# Designing a minibinder against RutC

Polar protein surfaces pose a chemical problem for a binder: their charged and hydrogen-bonding groups are already well served by water, and any that become buried need new partners. This site on aminoacrylate peracid reductase RutC was such a surface, with a basic strand beside a helical face of mixed charge. No experiments were involved, so all structures and binding effects here are computed predictions.

Target sequence: MRKRISTGSPWEPKVGYSRAVVVDDTIYISGTAGKGADVYAQTRDALATIDRVLADSGFSLSDVVQSRLVVADFDNWEAAARAHGEIYGEIRPAFSLVHALPFVDPEILVEVEAIAVRAAA

Starting minibinder, 93 residues: GVTEEQLEEIAEAANAAESEAELMAALKEFARELFPEAEEVYVNIIYDEDDNAYYINIYEDETLSDPNSLALEYDLDTGEFTVLKDNADLSAR

Predicted starting complex, target first:
């Protein structure tokens, strides 16, 4: 069973990617940017978007088993990690934080990736 | 909520779409008509290969807790839309 999730970004067809892909009981969520003036706010907003994608696809944040922060504003990496910890503090997925060069859009300071696995029926 | 006339209009537009991008554009226009006073409207579509259908979620606000939302199924085999959830403000009806 395979599902493709789209939120209508014009980049999806141009690059050839989906917001997320579900295969059976696993969902793979693409790098997700968020709105906000700083990396903390952007991380919080990106995680809110991920939460919505999970809910729309029949998953929850508690199903997240792997999370990845890709941070361009690395001097402020602790603020991104704090935002992440506020959401995932009890869930505690597998995690990496990666320093990136600036994104194509320089206002994007962070992108968040996630993989979630739910119990089979 | 959404009316039968509105569902018939989106079904006509969706059935005429020749790509997923055209379908998304039609759905975004439909969503704007449903929430004309909203600052932003969001559309999420999920294509399910087993059902050969799109599951569509429309939100009035960027927040996940927004009570004004609509969930639809677009069956590609029948060309029909089905309302799965209509949590829109009753005044929208």
């Amino acid at each position: 069973m395979r599902k493709r999730i789209s939120t209508g970004s014009p980049w999806e067809p141009k690059v050839g990617y989906s917001r997320a892909v579900v295969v059976d009981d696993t969902i793979y969520i693409s790098g997700t940017a968020g709105k906000g003036a700083d990396v903390y706010a952007q991380t919080r907003d990106a995680l809110a978007t991920i939460d919505r994608v999970l809910a729309d696809s029949g998953f929850s944040l508690s199903d997240v088993v792997q999370s990845r922060l890709v941070v361009a504003d690395f001097d402020n990496w602790e603020a991104a990690a704090r935002a992440h910890g506020e959401i995932y503090g009890e869930i505690r997925p597998a995690f990496s934080l990666v320093h990136a060069l600036p994104f194509v859009d320089p206002e994007i300071l962070v992108e968040v990736e996630a993989i979630a696995v739910r119990a089979a029926a | 909520g959404v009316t039968e006339e509105q569902l018939e209009e989106i079904a006509e537009a969706a059935n005429a779409a020749e790509s997923e991008a055209e379908l998304m554009a039609a759905l975004k226009e439909f969503a704007r008509e449903l929430f004309p006073e909203a600052e932003e409207v969001y559309v999420n579509i999920i294509y399910d290969e087993d059902d050969n259908a799109y599951y569509i979620n429309i939100y009035e606000d960027e927040t996940l807790s927004d009570p004004n939302s609509l969930a639809l199924e677009y069956d590609l085999d029948t060309g029909e839309f089905t309302v799965l959830k209509d949590n829109a403000d009753l005044s929208a009806r």

The starting design had no reliably predicted binding pose. Each mutant was built from the best design so far and compared with it.

## The loop after the binder's second strand

The loop replacement S65D left computed binding about the same. Neither the serine nor the aspartate version settled into a dependable pose, so there were no contacts to interpret. Ser65 was retained.

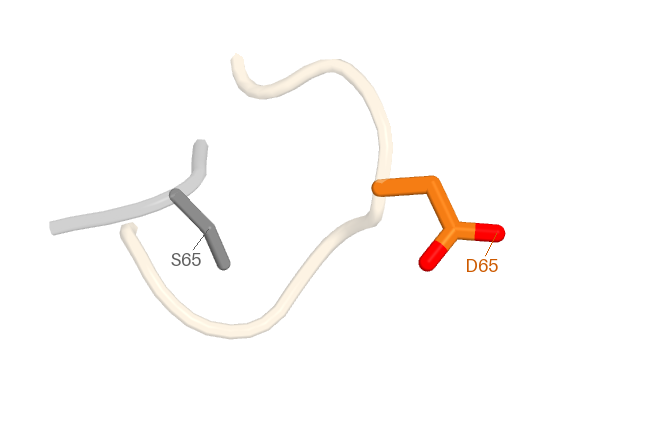
S65D, with the old binder laid onto the new pose, has no target residue near enough to draw; in the close-ups, old side chains are gray, new ones orange and target residues blue. In every panel, a dashed line is a polar contact in that particular model; the text counts only contacts that most of the models share.

With E62K, in the same loop, predicted affinity increased. The glutamate version had lacked a defined pose, whereas Lys62 formed a salt bridge with the target's Asp45 and a hydrogen bond to its Thr49. A positive hydrogen-bond donor probably suited this acidic, polar patch better than a carboxylate. This mutant became the best design so far.

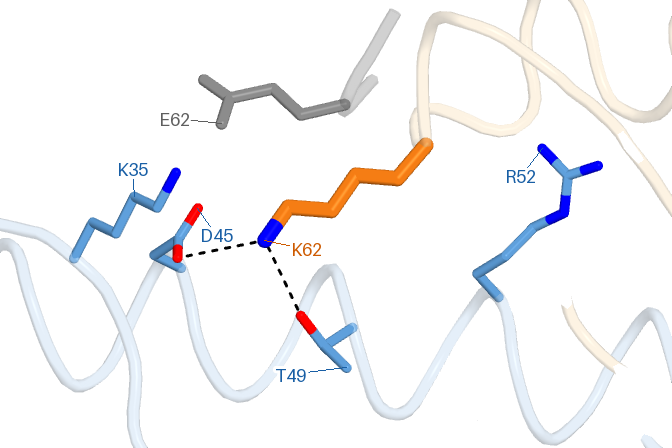
E62K is shown with the target's Lys35, Asp45, Thr49 and Arg52.

## The binder's strands and neighboring helix

A mutant combining I45L in the first strand, Y59W in the second and S65G in the loop was strongly disfavored by the calculation. Ile45 had made a backbone hydrogen bond with the target's Ser6 and rested against it, Tyr59 had lain against the target's Arg52, and Ser65 had lacked a lasting contact. The pose became uncertain, with no way to assign blame from this mutant alone. It was discarded.

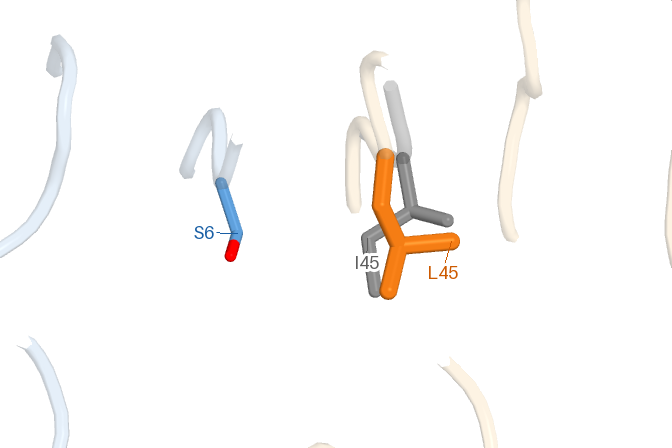
I45L is shown beside the target's Ser6.

Made by itself, Y59W sent computed binding sharply down. Tyrosine's contact with the target's Arg52 again gave way to an unreliable pose, so this replacement was sufficient to explain the preceding loss. Both rings can stack against arginine, but tryptophan is bulkier and has no hydroxyl, and may have fitted poorly. Tyr59 stayed.

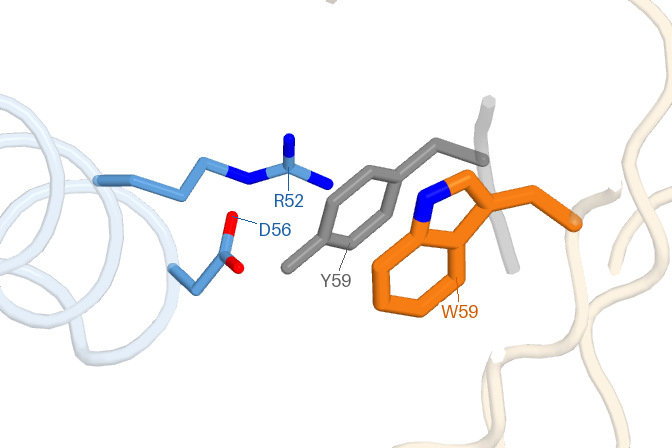
Y59W is shown with the target's Arg52 and Asp56.

K28R in the second helix, Y59L in the second strand and D61K in the following loop were together expected to reduce affinity greatly. Previously, Lys28 had hydrogen-bonded to the backbone of the target's Gly8, while Tyr59's side chain and Asp61's backbone had engaged its Arg52. No trustworthy pose remained. Losing the tyrosine was a plausible cause, though the other replacements could have contributed. None was kept.

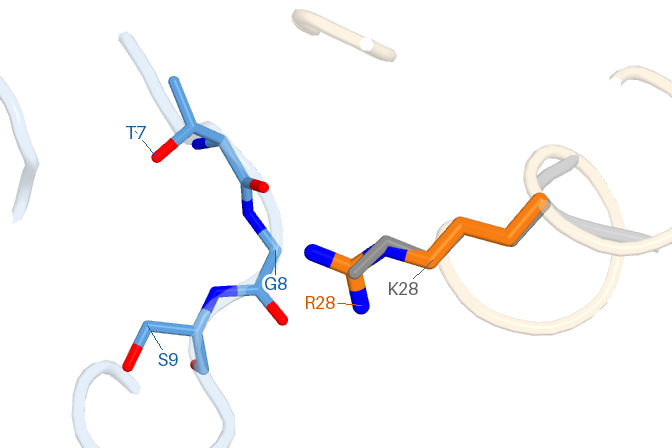
K28R, with the mutant laid onto the earlier pose, is shown near the target's Thr7, Gly8 and Ser9.

For A25E in the second helix, with N44I and I45L in the first strand, predicted affinity increased greatly. Position 25 had no consistent target contact before or after. Asn44 had hydrogen-bonded to the target's Asp56; Ile44 instead pressed against its Arg52. Leu45 preserved the backbone bond to the target's Ser6 but not the packing. Elsewhere, the binder's Asn57 gained a hydrogen bond to Asp56, and its Asp61 lost the one to Arg52.

Isoleucine favors strands and can cover the nonpolar stem of an arginine, which may have helped, but no replacement here was tested alone. All three entered the best design so far.

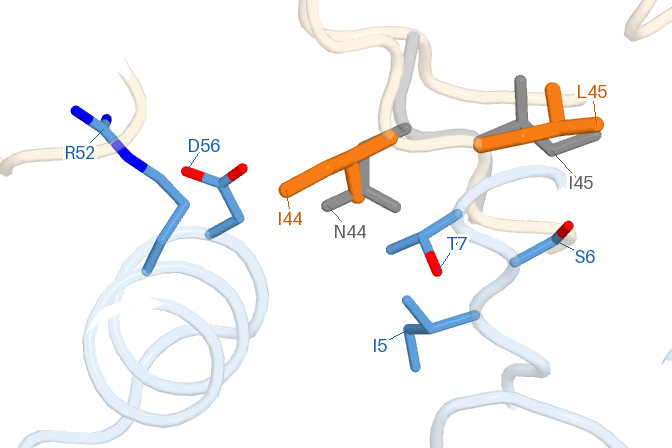
N44I and I45L are shown with the target's Ile5, Ser6, Thr7, Arg52 and Asp56.

## Along the target's N-terminal strand

E49D, in the loop after the first strand, made little difference to predicted affinity. The shorter aspartate gave up the salt bridge with the target's Arg2 while preserving the backbone hydrogen bond and packing against it. That ion pair apparently contributed little. Glu49 remained.

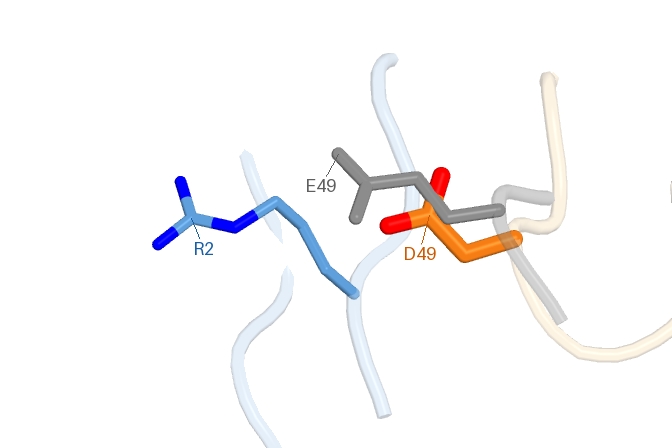
E49D is shown beside the target's Arg2.

The mutant carrying E20R in the second helix, with L45A and Y59E in the strands, was far inferior by the score. Glu20 had formed a salt bridge with the target's Arg4, despite lying near its like-charged Glu12. Leu45 had paired with the target's Ser6, and Tyr59 had leaned on its Arg52. The mutant could not be placed with confidence. Repulsion from Arg4, reduced bulk at 45 and loss of the ring were all possible causes, and the set was dropped.

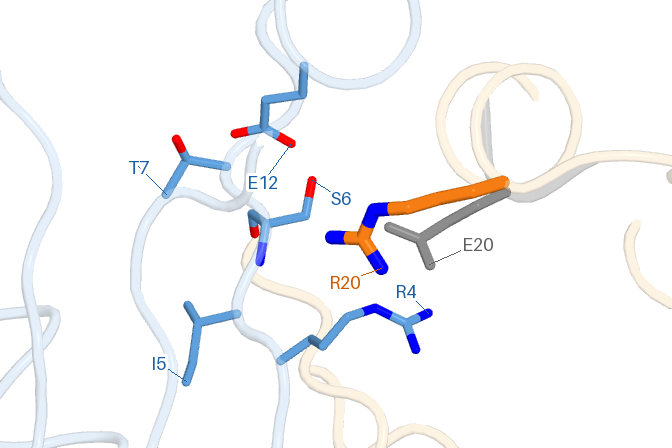
E20R, with the mutant laid onto the earlier pose, is shown with the target's Arg4, Ile5, Ser6, Thr7 and Glu12.

Computed binding went steeply down with I46Q in the first strand, E49Y in the adjoining loop and N57H in the second strand. Ile46 had nestled against the target's Lys3, Ile5 and Asp56; glutamine packed only against Ile5 and hydrogen-bonded to the Asp56 backbone. Tyr49 kept the backbone bond to the target's Arg2 and traded the salt bridge for broader packing and a hydrogen bond to its Arg4. His57 touched Asp56 without asparagine's hydrogen bond, and the binder's Leu64 left the target's Asp51. The new polar contacts may not have repaid the loss of nonpolar packing at 46, although that replacement was not isolated. The mutant was set aside.

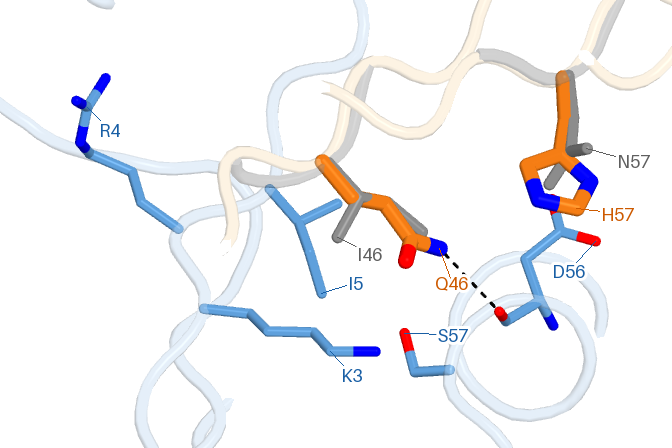
I46Q and N57H are shown with the target's Lys3, Arg4, Ile5, Asp56 and Ser57.

The strand replacements I46S, Y47Q and Y59Q were, as a group, heavily disfavored by the calculation. Of isoleucine's former partners, Ser46 reached only the target's Ile5. Gln47 held the backbone bond to the target's Arg4 but exchanged tyrosine's packing for a hydrogen bond. Gln59 still lay against the target's Arg52 and hydrogen-bonded to it. The binder also lost Asp48's salt bridge to Lys3 and the contacts of Thr63 and Leu64 with Arg52. Added hydrogen bonds again seemed a poor substitute for nonpolar and aromatic surface, and none of these replacements was adopted.

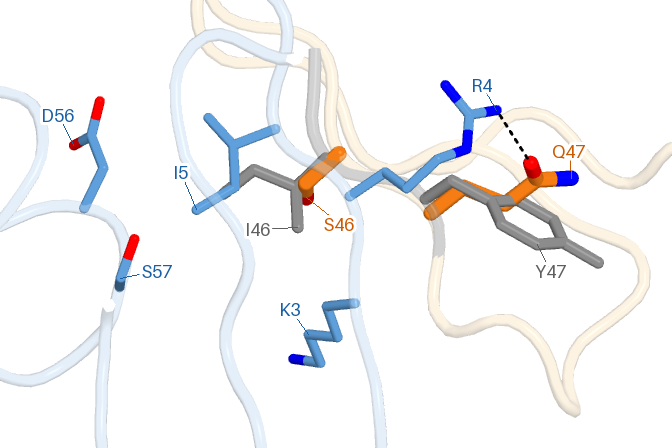
I46S and Y47Q are shown with the target's Lys3, Arg4, Ile5, Asp56 and Ser57.

N57K, in the second strand, was neither favored nor disfavored by the calculation. Lysine stayed against the target's Asp56 and turned asparagine's hydrogen bond into a salt bridge. The cost of desolvating the charges may have offset their attraction. Asn57 was kept.

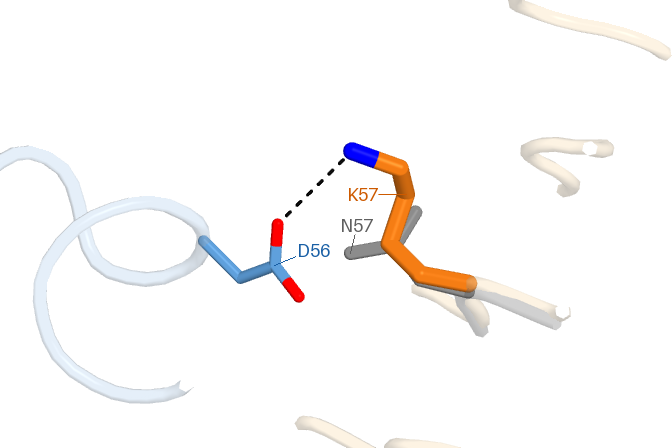
N57K is shown beside the target's Asp56.

Predicted affinity held roughly level with Y47E in the first strand. Glutamate maintained the backbone bond and packing with the target's Arg4 and added a salt bridge. The binder's Lys28 and Lys62 gained packing on the target's Gly8 and Ala48, respectively, while its Glu49 lost the backbone bond to Arg2. A ring was evidently not essential here, at least with a complementary charge in its place. Tyr47 was retained.

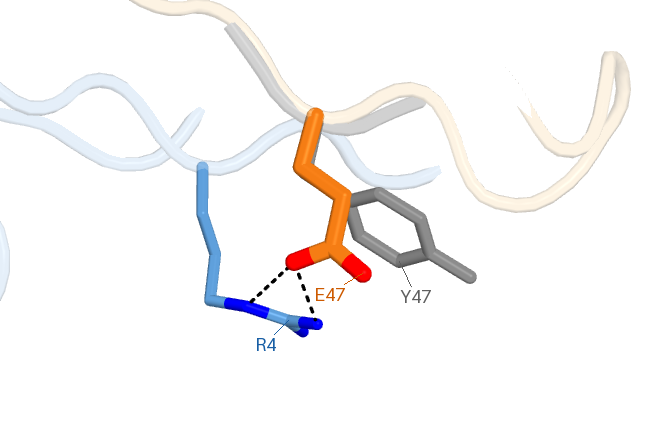
Y47E is shown beside the target's Arg4.

Combining the loop replacements E40K and E49D with L45F in the first strand was expected to reduce affinity. Glu40's salt bridge with the target's Lys35 became a close approach of two positive charges. Phe45 kept the backbone bond and spread over the target's Ser6, Thr7 and Gly8, while the binder's Met24 lost contact with Thr7 and its Glu20 moved away from Glu12. Asp49 held only its backbone bond to the target's Arg2. Since E49D alone had been neutral, repulsion at 40 or crowding at 45 seemed likelier causes. The mutant was not carried forward.

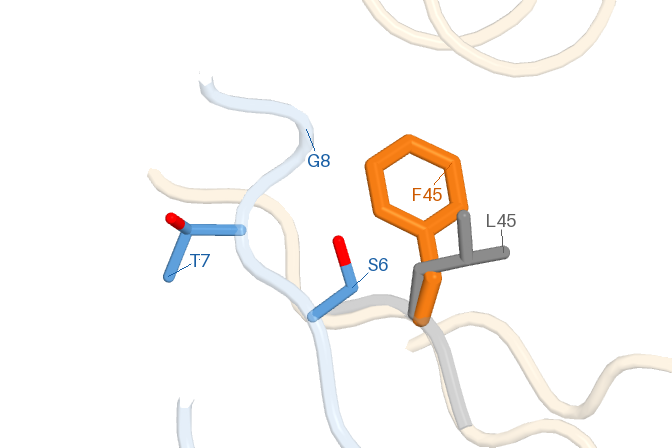
L45F is shown with the target's Ser6, Thr7 and Gly8.

The loop replacement D50S had no clear effect on computed binding. Aspartate had rested on the target's Met1, which serine only grazed. This peripheral contact appeared dispensable, and Asp50 stayed.

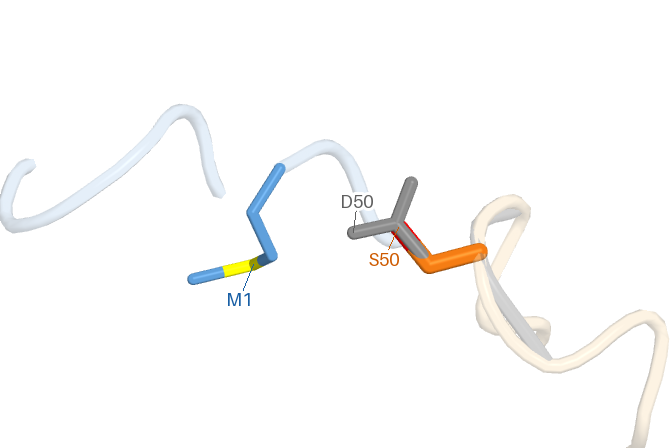
D50S is shown beside the target's Met1.

## Around the target's helix

The mutant with L64K, in the loop after the second strand, was superior by the score. Leucine had lain across the target's Asp51, Arg52 and Ala55. Lys64 instead made a backbone hydrogen bond to Arg52, as the binder's Thr63 lost its own, and the binder's Tyr42 came into contact with the target's Thr7. The lysine side chain had no evident partner, so the contacts did not fully explain the gain; the loop may have settled differently. This became the best design so far.

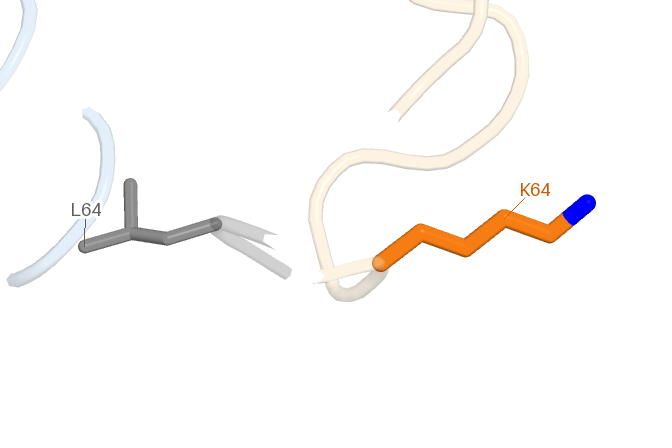
L64K is shown with the old binder laid onto the new pose and no target residue close enough to draw.

Further along that loop, P67G left predicted affinity essentially unchanged. Proline had only brushed the target's Arg52, and glycine made no persistent contact, suggesting that little depended on this position. Pro67 remained.

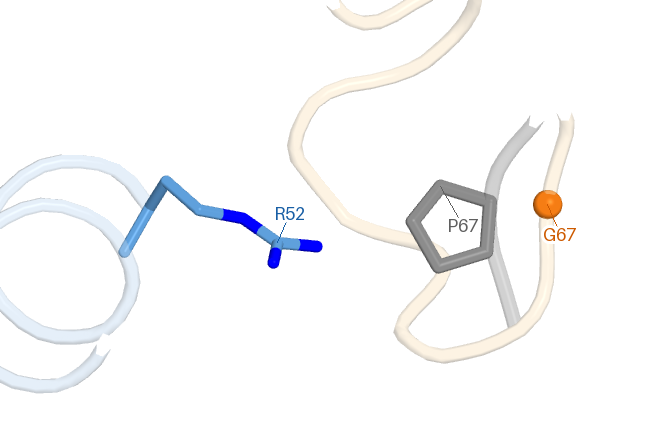
P67G is shown near the target's Arg52.

With the loop reversion K62E, computed binding went down. Lysine's salt bridge to the target's Asp45, hydrogen bond to Thr49 and backbone bond to Arg52 all disappeared. Glu62 paired instead with the target's Lys35, which the binder's Glu40 no longer engaged. The binder's Tyr42 and Ile44 also lost their packing on Thr7 and Arg52, respectively. Together with E62K, this supported a preference for lysine over glutamate here, and Lys62 was kept.

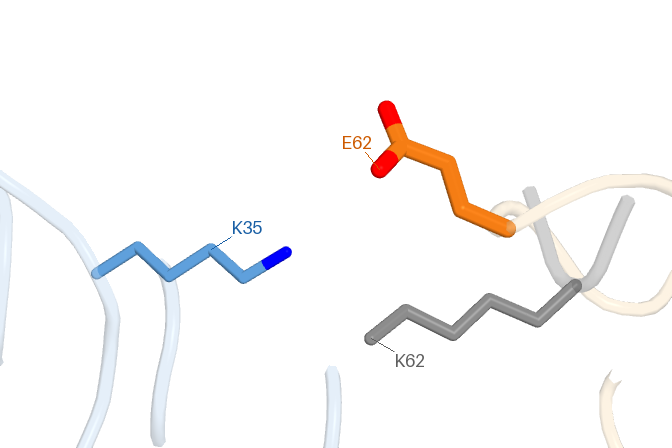
K62E, with the old binder laid onto the new pose, is shown with the target's Lys35.

I46V, in the first strand, was about equal by the score. Valine still fitted against the target's Lys3 and Ile5 but no longer reached its Asp56. A branched nonpolar side chain appeared sufficient, consistent with the losses in the glutamine and serine mutants. Ile46 stayed.

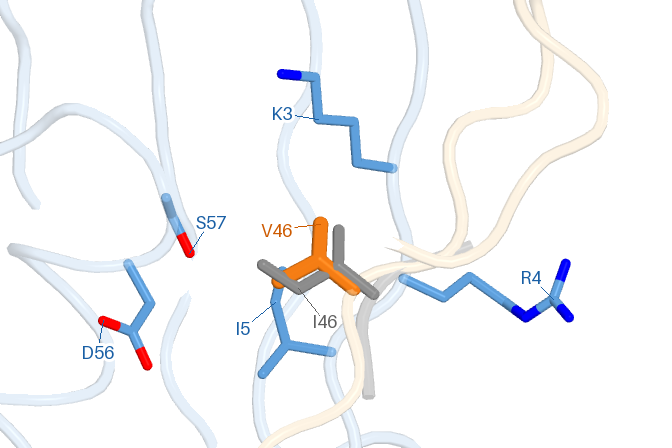
I46V is shown with the target's Lys3, Arg4, Ile5, Asp56 and Ser57.

## The interface as a whole

The best design overall carried A25E, N44I, I45L, E62K and L64K. It had a confidently modelled interface and was far superior to the start by the score.

Final sequence: GVTEEQLEEIAEAANAAESEAELMEALKEFARELFPEAEEVYVILIYDEDDNAYYINIYEDKTKSDPNSLALEYDLDTGEFTVLKDNADLSAR

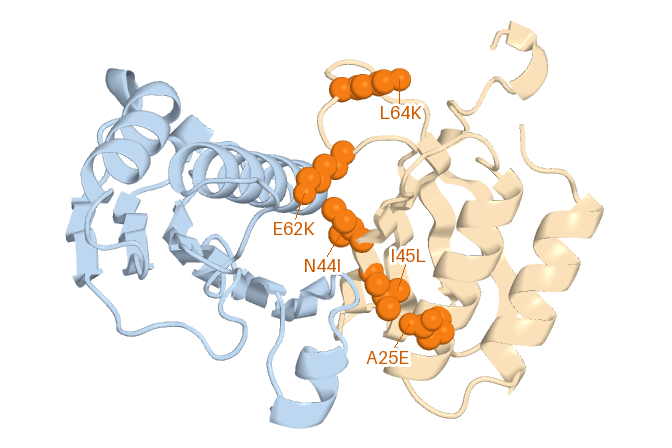
The final complex is shown with the target in pale blue, the binder in pale orange and side chains that differ from the start as orange spheres.

The predictions favored a binder that paired its backbone at positions 45, 47 and 49 with the target's Ser6, Arg4 and Arg2. Branched nonpolar side chains suited the adjoining surface: Ile44 against the target's Arg52, Val53 and Asp56, and isoleucine or valine at 46 against its Lys3 and Ile5. The binder's Met24, Lys28 and Tyr42 covered the target's Ser6 to Gly8 stretch.

The clearest computed preferences were for Tyr59, against the target's Arg52 and Asp56, and Lys62, toward its Asp45 and Thr49. Lysine was also preferred to leucine at 64. The binder's acidic Glu20, Glu40 and Asp48 complemented the target's Arg4, Lys35 and Lys3, respectively, though none was tested alone. Extra salt bridges at 47 and 57 brought no predicted benefit.

The calculations argued against tryptophan at 59 and glutamate at 62. On the weaker evidence of combined mutants, they also disfavored other departures from Tyr59, polar residues at 46, and positive charges facing the target's Arg4 or Lys35.